Student: The target is beta-hydroxyacyl-ACP dehydratase from Bacteroidales.

Target sequence: MRLSCITRNGKSGIYTHQCKNQMTLKNNLYSIISLNRDNNSASVELLPDSLIYKAHFPERPITPGVCIIQIVTEILGELKGINLSLIEVTNVKFLEVLSPSETKTVSINFDKIIEEDNSIKVRGTVADEAKIYTKFSLIYK

Starting minibinder: MKFSKKELKKKVKQFKKLFGGNSPMLKSVLSLALRFIRKSKKSALVAAYMLLFGIKPPGVSEEEAELKAKLSEEEEDDN

The predicted pose of the binder on its target:
Amino acid sequence: MRLSCITRNGKSGIYTHQCKNQMTLKNNLYSIISLNRDNNSASVELLPDSLIYKAHFPERPITPGVCIIQIVTEILGELKGINLSLIEVTNVKFLEVLSPSETKTVSINFDKIIEEDNSIKVRGTVADEAKIYTKFSLIYK
Amino acid sequence: MKFSKKELKKKVKQFKKLFGGNSPMLKSVLSLALRFIRKSKKSALVAAYMLLFGIKPPGVSEEEAELKAKLSEEEEDDN
């Protein structure tokens, strides 16, 4: 696992540090259909066969709130080409159940991105043509 | 909105096991949810519910169902 030891300069941290990249949600819970860097958005497809859906919600798959936040984080990282650490959930509203059995494709839209010296603040939505599923305001470093 | 504290704890522990704890963001958010459940305040239980189910609990107003959390840079040194 050649990507596992990013923390090479932390003395005892190197050998006690857990291996990174053991799990991302990309290609496990969703796949990217398209990225649009001009308008800071992405189109993603939910993967109903994901173990997460089958293990927790076998009768009616529901996308967990933590997973929605993680999807948004991963998409922002793809749009900006950077690694992000979430430091604040300023506000998240979960307005509609996001289920792969009812909705195949959603867009992740960032309608405001403010880059500061040591943080990135974003606001946006997870939506399709009919509904807004989630409204989010988040702060990363 | 009726959900047991014990059921919420079980779900949070299942999510932490599934994600392997190798996403720092997911680990931090799930640990925060667990602290919310231990506090047993209604607002904390609502937040934990939303992190698990991605929807506000039934019978909770939209204002009460705003998820807000600060994942402090001092996340483990809080005593």

All structures and outcomes here are a model's predictions and have not been measured.

For the first round, what does Gln14Lys in the binder do to binding?

Tutor: Predicted binding is essentially unaltered. Gln14, in helix 1, hydrogen-bonds to target His56 and rests against it. Lysine only grazes target Ala55, and binder Phe15 loses contact with target Phe57. Those contacts seem dispensable, but the parent sequence stays as it is.

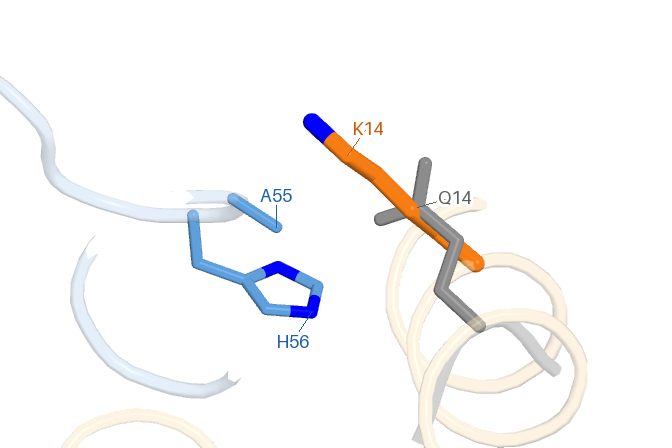
Gln14Lys, with the old side chain in gray, the new one in orange, and target Ala55 and His56 in blue. Only one of the repeated predictions is pictured each time, with dashes for its possible hydrogen bonds; a bond that most other predictions lack is treated as absent in the text.

Student: Is it true that Leu51Val + Lys68Glu would leave binding unaffected?

Tutor: No, it is predicted to drop. Valine keeps Leu51's backbone hydrogen bonds to target Gly65 and Val66, while glutamate loosens the contact Lys68 makes with target Asn91. That loss could matter, as could valine's poor fit to a helical backbone, but the pair doesn't separate them.

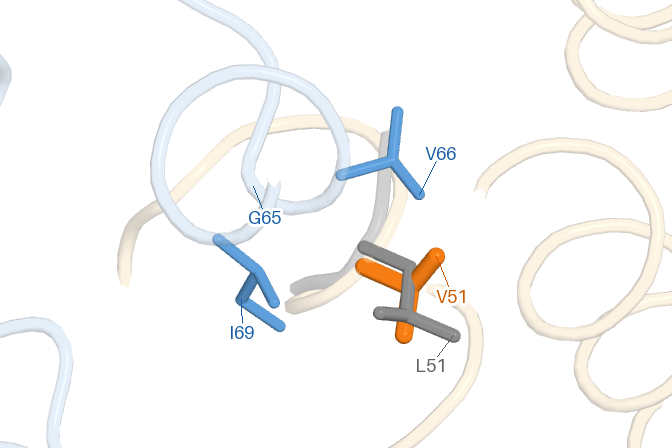
Leu51Val beside target Gly65, Val66 and Ile69.

Student: In which direction does Leu51Phe + Ala69Ser push binding?

Tutor: Sharply downward, in the model. Both positions keep their backbone hydrogen bonds, and phenylalanine also reaches target Ile69. However, binder helix 1 loses some packing against target His56, Phe57 and Cys67. The larger ring may shift how the binder sits, though serine could contribute.

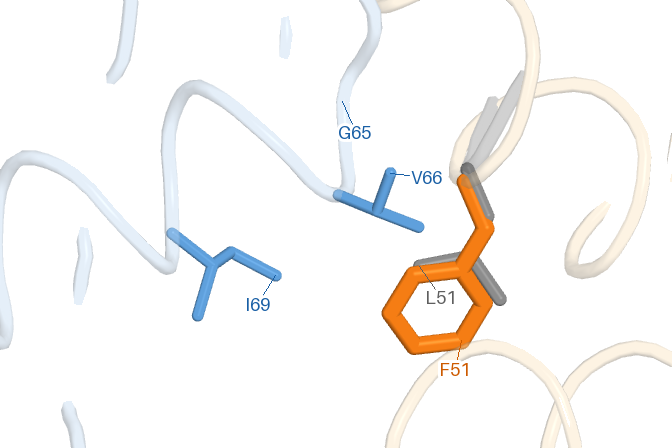
Leu51Phe beside target Gly65, Val66 and Ile69.

Student: What is your best estimate for Gln14Lys + Phe15Arg: does it strengthen, weaken or preserve binding?

Tutor: Weakens it, by this estimate. Phe15 lies against target His56, Phe57 and Pro64. Arginine hydrogen-bonds to His56 but gives up the other two. Since Gln14Lys alone changes little, replacing the aromatic ring with a charged side chain is the likely cause.

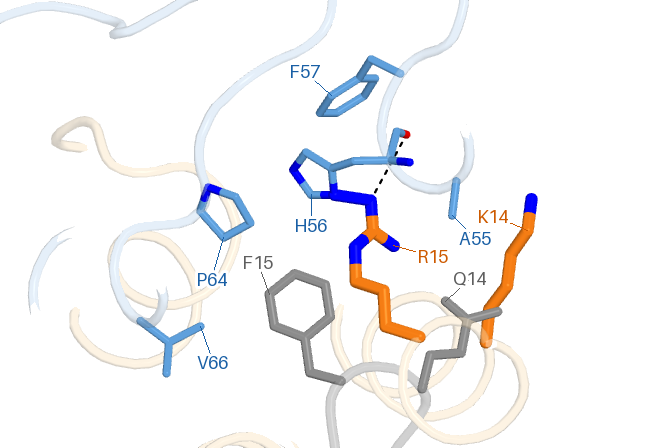
Gln14Lys + Phe15Arg with target Ala55, His56, Phe57, Pro64 and Val66.

Student: Summarise the binding consequence of Ser23Asn + Glu66Asn.

Tutor: Computed binding is about the same, so neither is kept. Binder position 23 trades a hydrogen bond to target Gln70 for one to the backbone of target Met23. Position 66 trades a salt bridge with target Lys93 for a hydrogen bond to target Asn91. These exchanges may roughly balance.

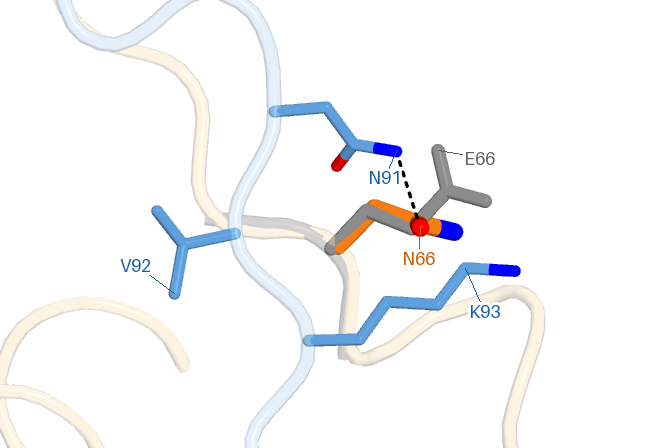
Glu66Asn with target Asn91, Val92 and Lys93.

Student: Would Asn22His leave binding unaffected?

Tutor: Yes, essentially, according to the prediction. Asn22 sits in a loop against target Met23, whereas histidine finds no stable partner. The original contact apparently adds little, and the parent sequence stands.

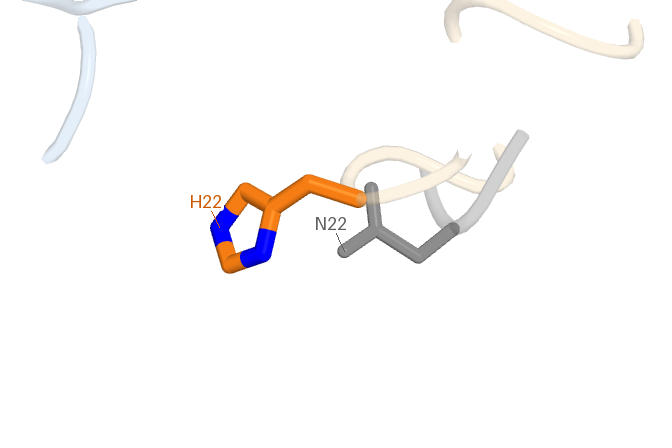
Asn22His, with the old binder laid onto the new pose and no target residue near enough to draw.

Student: Which way does Leu51Gln + Ala69Val move binding?

Tutor: Steeply downward, by prediction. In the parent sequence, Leu51 lies against target Val66, and Ala69 pairs with the backbone of target Val89. The variant cannot be placed reliably, so there are no new contacts to explain it. A polar group in a hydrophobic site or crowding along the strand might be responsible.

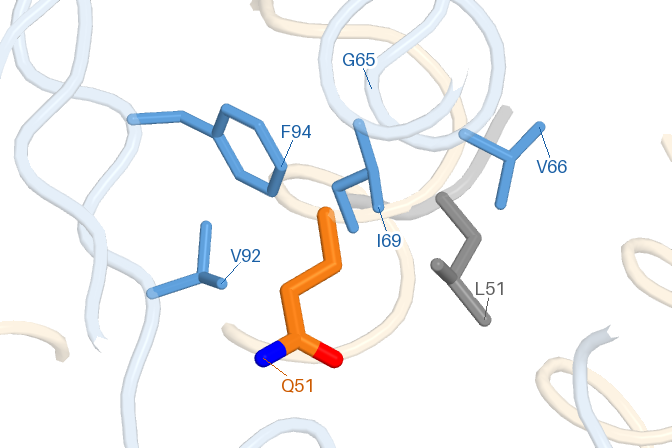
Leu51Gln with target Gly65, Val66, Ile69, Val92 and Phe94.

Student: Would you estimate that Met25Asn strengthens, weakens or preserves binding?

Tutor: Strengthens it, by this estimate. Met25, in helix 2, rests against target Ile69, Gln70 and Leu86. Asparagine instead hydrogen-bonds to the backbone of target Leu84 and Leu86, and binder Leu71 gains contact with target Glu88. A short amide seems to suit these exposed backbone groups. Met25Asn joins the parent sequence.

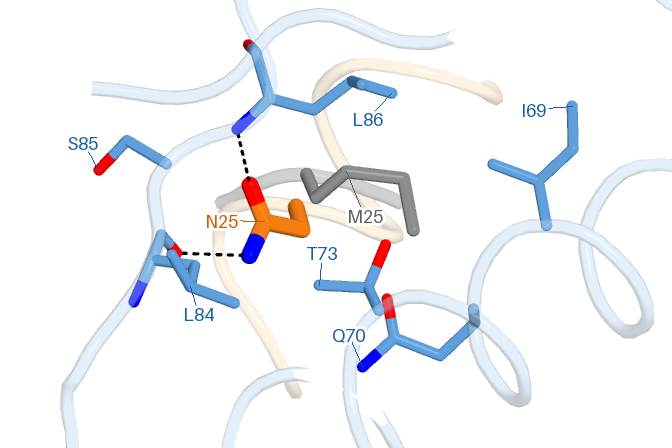
Met25Asn with target Ile69, Gln70, Leu84 and Leu86.

Student: What is the consequence of Leu52Tyr?

Tutor: Greatly reduced binding is predicted. Leu52, in helix 3, only brushes target Phe57, Pro64 and Gly65. The variant gains backbone hydrogen bonds to target His56 and Phe94, but loses hydrogen bonds to target Gln70 and Leu84 and packing against target Ile52. Such scattered changes suggest that the bulkier ring displaces the binder.

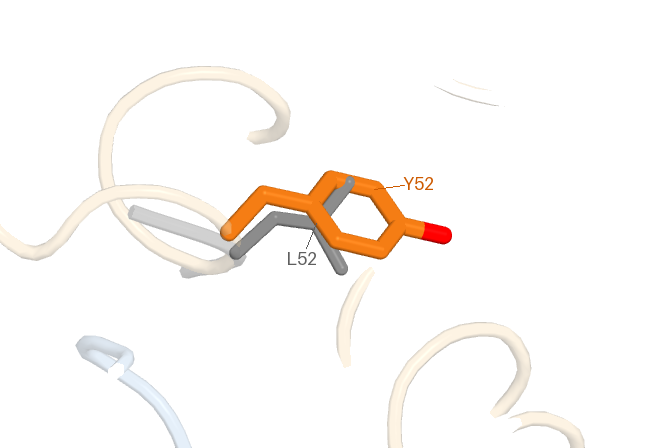
Leu52Tyr, with no target residue near enough to draw.

Student: Is binding unaffected by Asn22Tyr + Phe53Tyr?

Tutor: No, it is expected to rise. Tyr22 lies along target Met23, Thr24 and Leu25, a loop the asparagine hardly reaches, and binder Gly21 and Ser23 gain backbone hydrogen bonds with target Met23. Tyr53 keeps the old ring's contact with target Phe57. The new contacts centre on the loop, but this round isolates neither substitution. Both enter the parent sequence.

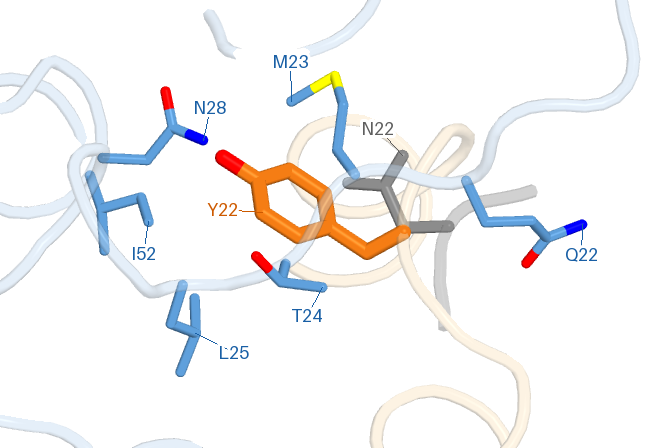
Asn22Tyr with target Gln22, Met23, Thr24 and Leu25.

Student: Where does Phe15Leu + Leu52Lys push binding?

Tutor: Far downward in the model, which finds no dependable bound arrangement. The pair removes a ring that rests on target His56, Pro64 and Val66, and adds a charge near target His56, Pro64 and Gly65. Either could be costly, and this round cannot say which.

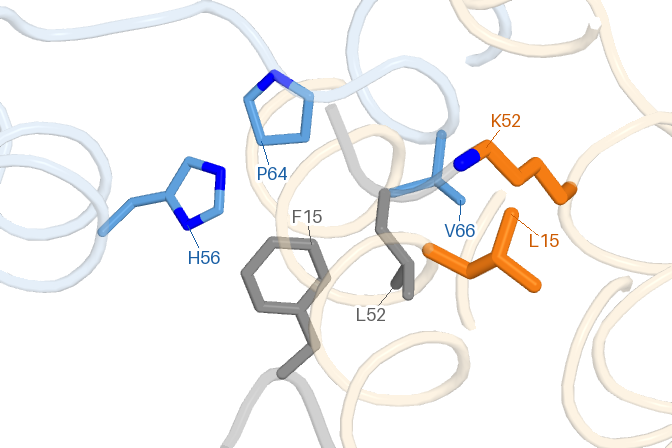
Phe15Leu + Leu52Lys laid onto the earlier design's pose, with target His56, Pro64 and Val66.

Student: Could you give me your best estimate for Leu30Ile + Glu66Val?

Tutor: It strengthens predicted binding. Ile30 settles against the target's Val66, which Leu30 now only skims, and binder Leu26 regains contact there. The binder's own Val66 still touches target Lys93, without the salt bridge. Closer hydrophobic packing may outweigh that loss, though the credit can't be divided. Both are carried forward.

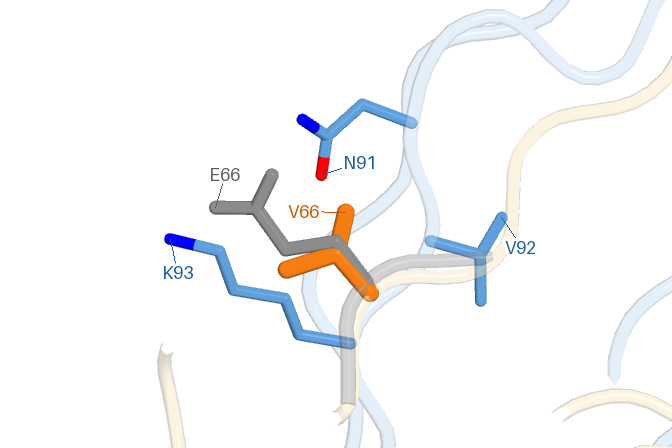
Glu66Val with target Asn91, Val92 and Lys93.

Student: Summarise what Leu71Ile does.

Tutor: Modelled binding is essentially unaltered. Isoleucine loses contact with target Glu88 but keeps the packing against target Leu86 and Ile87 and the backbone hydrogen bond to the latter. Either hydrophobic shape seems adequate, and the parent sequence keeps leucine.

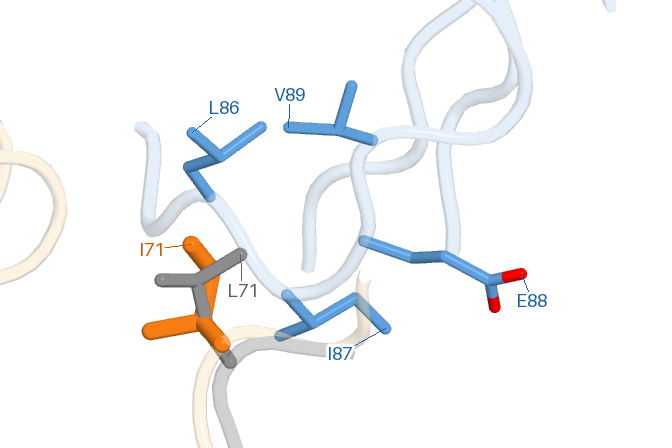
Leu71Ile with target Leu86, Ile87, Glu88 and Val89.

Student: Is it true that Glu62Val + Lys70His would leave binding unchanged?

Tutor: No, a large drop is predicted. Glu62 scarcely reaches target Leu95, while Lys70 lies against target Glu88. Mostly uncharged histidine could forfeit an attraction to that glutamate, but the variant has no reliable placement, so the cause remains uncertain.

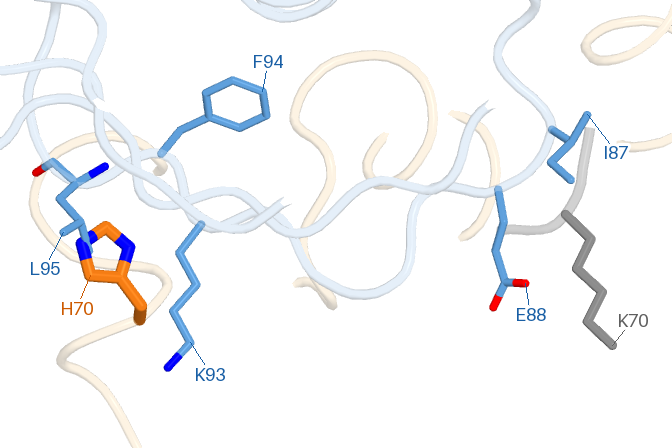
Lys70His laid onto the earlier design's pose, with target Ile87, Glu88, Lys93, Phe94 and Leu95.

Student: In which direction does Leu51Tyr + Leu67Gln push binding?

Tutor: Downward, as computed. Tyr51 keeps the backbone hydrogen bonds but leans on target Ile69 instead of target Val66. Gln67 loses leucine's packing against target Val89 and Val92, along with the backbone hydrogen bond to the latter. A polar side chain probably suits those valines poorly, though both substitutions may contribute.

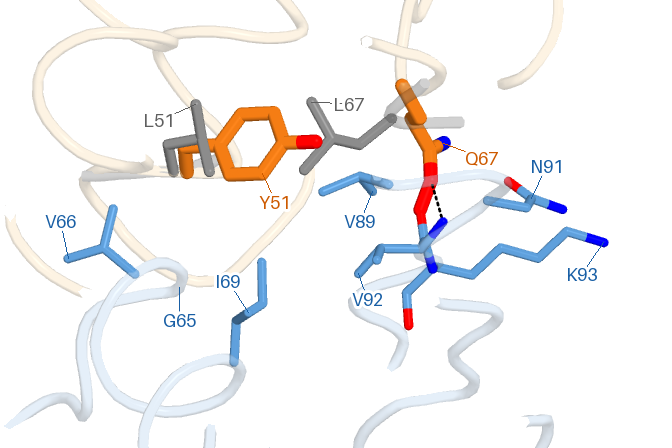
Leu51Tyr + Leu67Gln with target Gly65, Val66, Ile69, Val89 and Val92.

Student: By your estimate, does Leu52Lys alone strengthen, weaken or preserve binding?

Tutor: Weakens it greatly, by this estimate, leaving no trustworthy bound structure. It could therefore account for the earlier drop with Phe15Leu + Leu52Lys. Leu52's faint contacts with target His56, Pro64 and Gly65 don't explain such sensitivity. It may support the binder's fold or occupy a space that tolerates neither charge nor bulk.

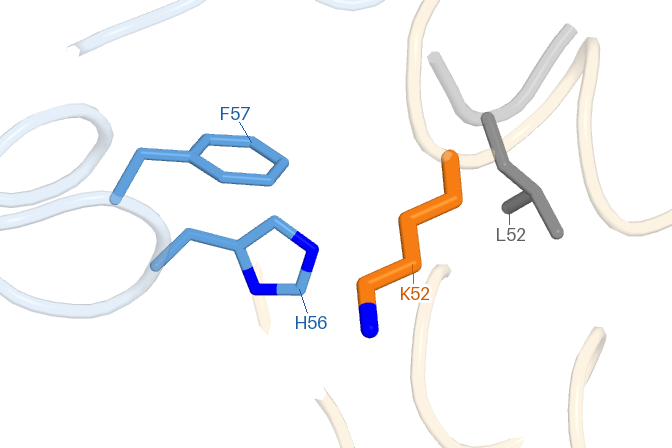
Leu52Lys with target His56 and Phe57.

Student: Which design comes out best overall?

Tutor: The one carrying Asn22Tyr + Met25Asn + Leu30Ile + Phe53Tyr + Glu66Val. It is predicted to bind far better than the start, with a confidently modelled interface.

Final sequence: MKFSKKELKKKVKQFKKLFGGYSPNLKSVISLALRFIRKSKKSALVAAYMLLYGIKPPGVSEEEAVLKAKLSEEEEDDN

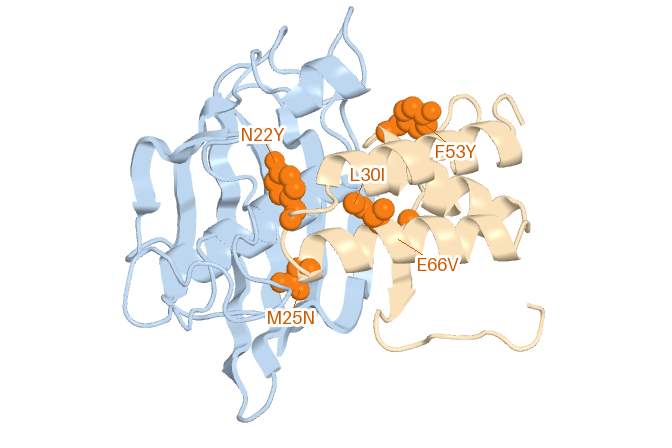
The final complex, with the target in pale blue, the binder in pale orange and the side chains that differ from the start as orange spheres.

Student: What does this target want from a binder?

Tutor: The predictions favor a hydrophobic centre, with binder Phe15, Leu26, Val29, Ile30 and Leu51 around target Val66, and Leu51's backbone bonded to target Gly65 and Val66. Alongside it, binder Leu67, Ala69 and Leu71 pair with the backbone of target Val92, Val89 and Ile87.

They also favor a short amide at binder position 25 for the backbone of target Leu84 and Leu86. Tyrosine at 22, covering target Met23 to Leu25, is favored together with Tyr53. The salt bridge from binder position 66 appears optional, and position 71 accepts leucine or isoleucine.

The predictions argue against tyrosine or lysine at 52 and, probably, arginine at 15. Keeping Leu51, Leu67, Ala69 and Lys70 also looks prudent, although that evidence comes only from paired substitutions.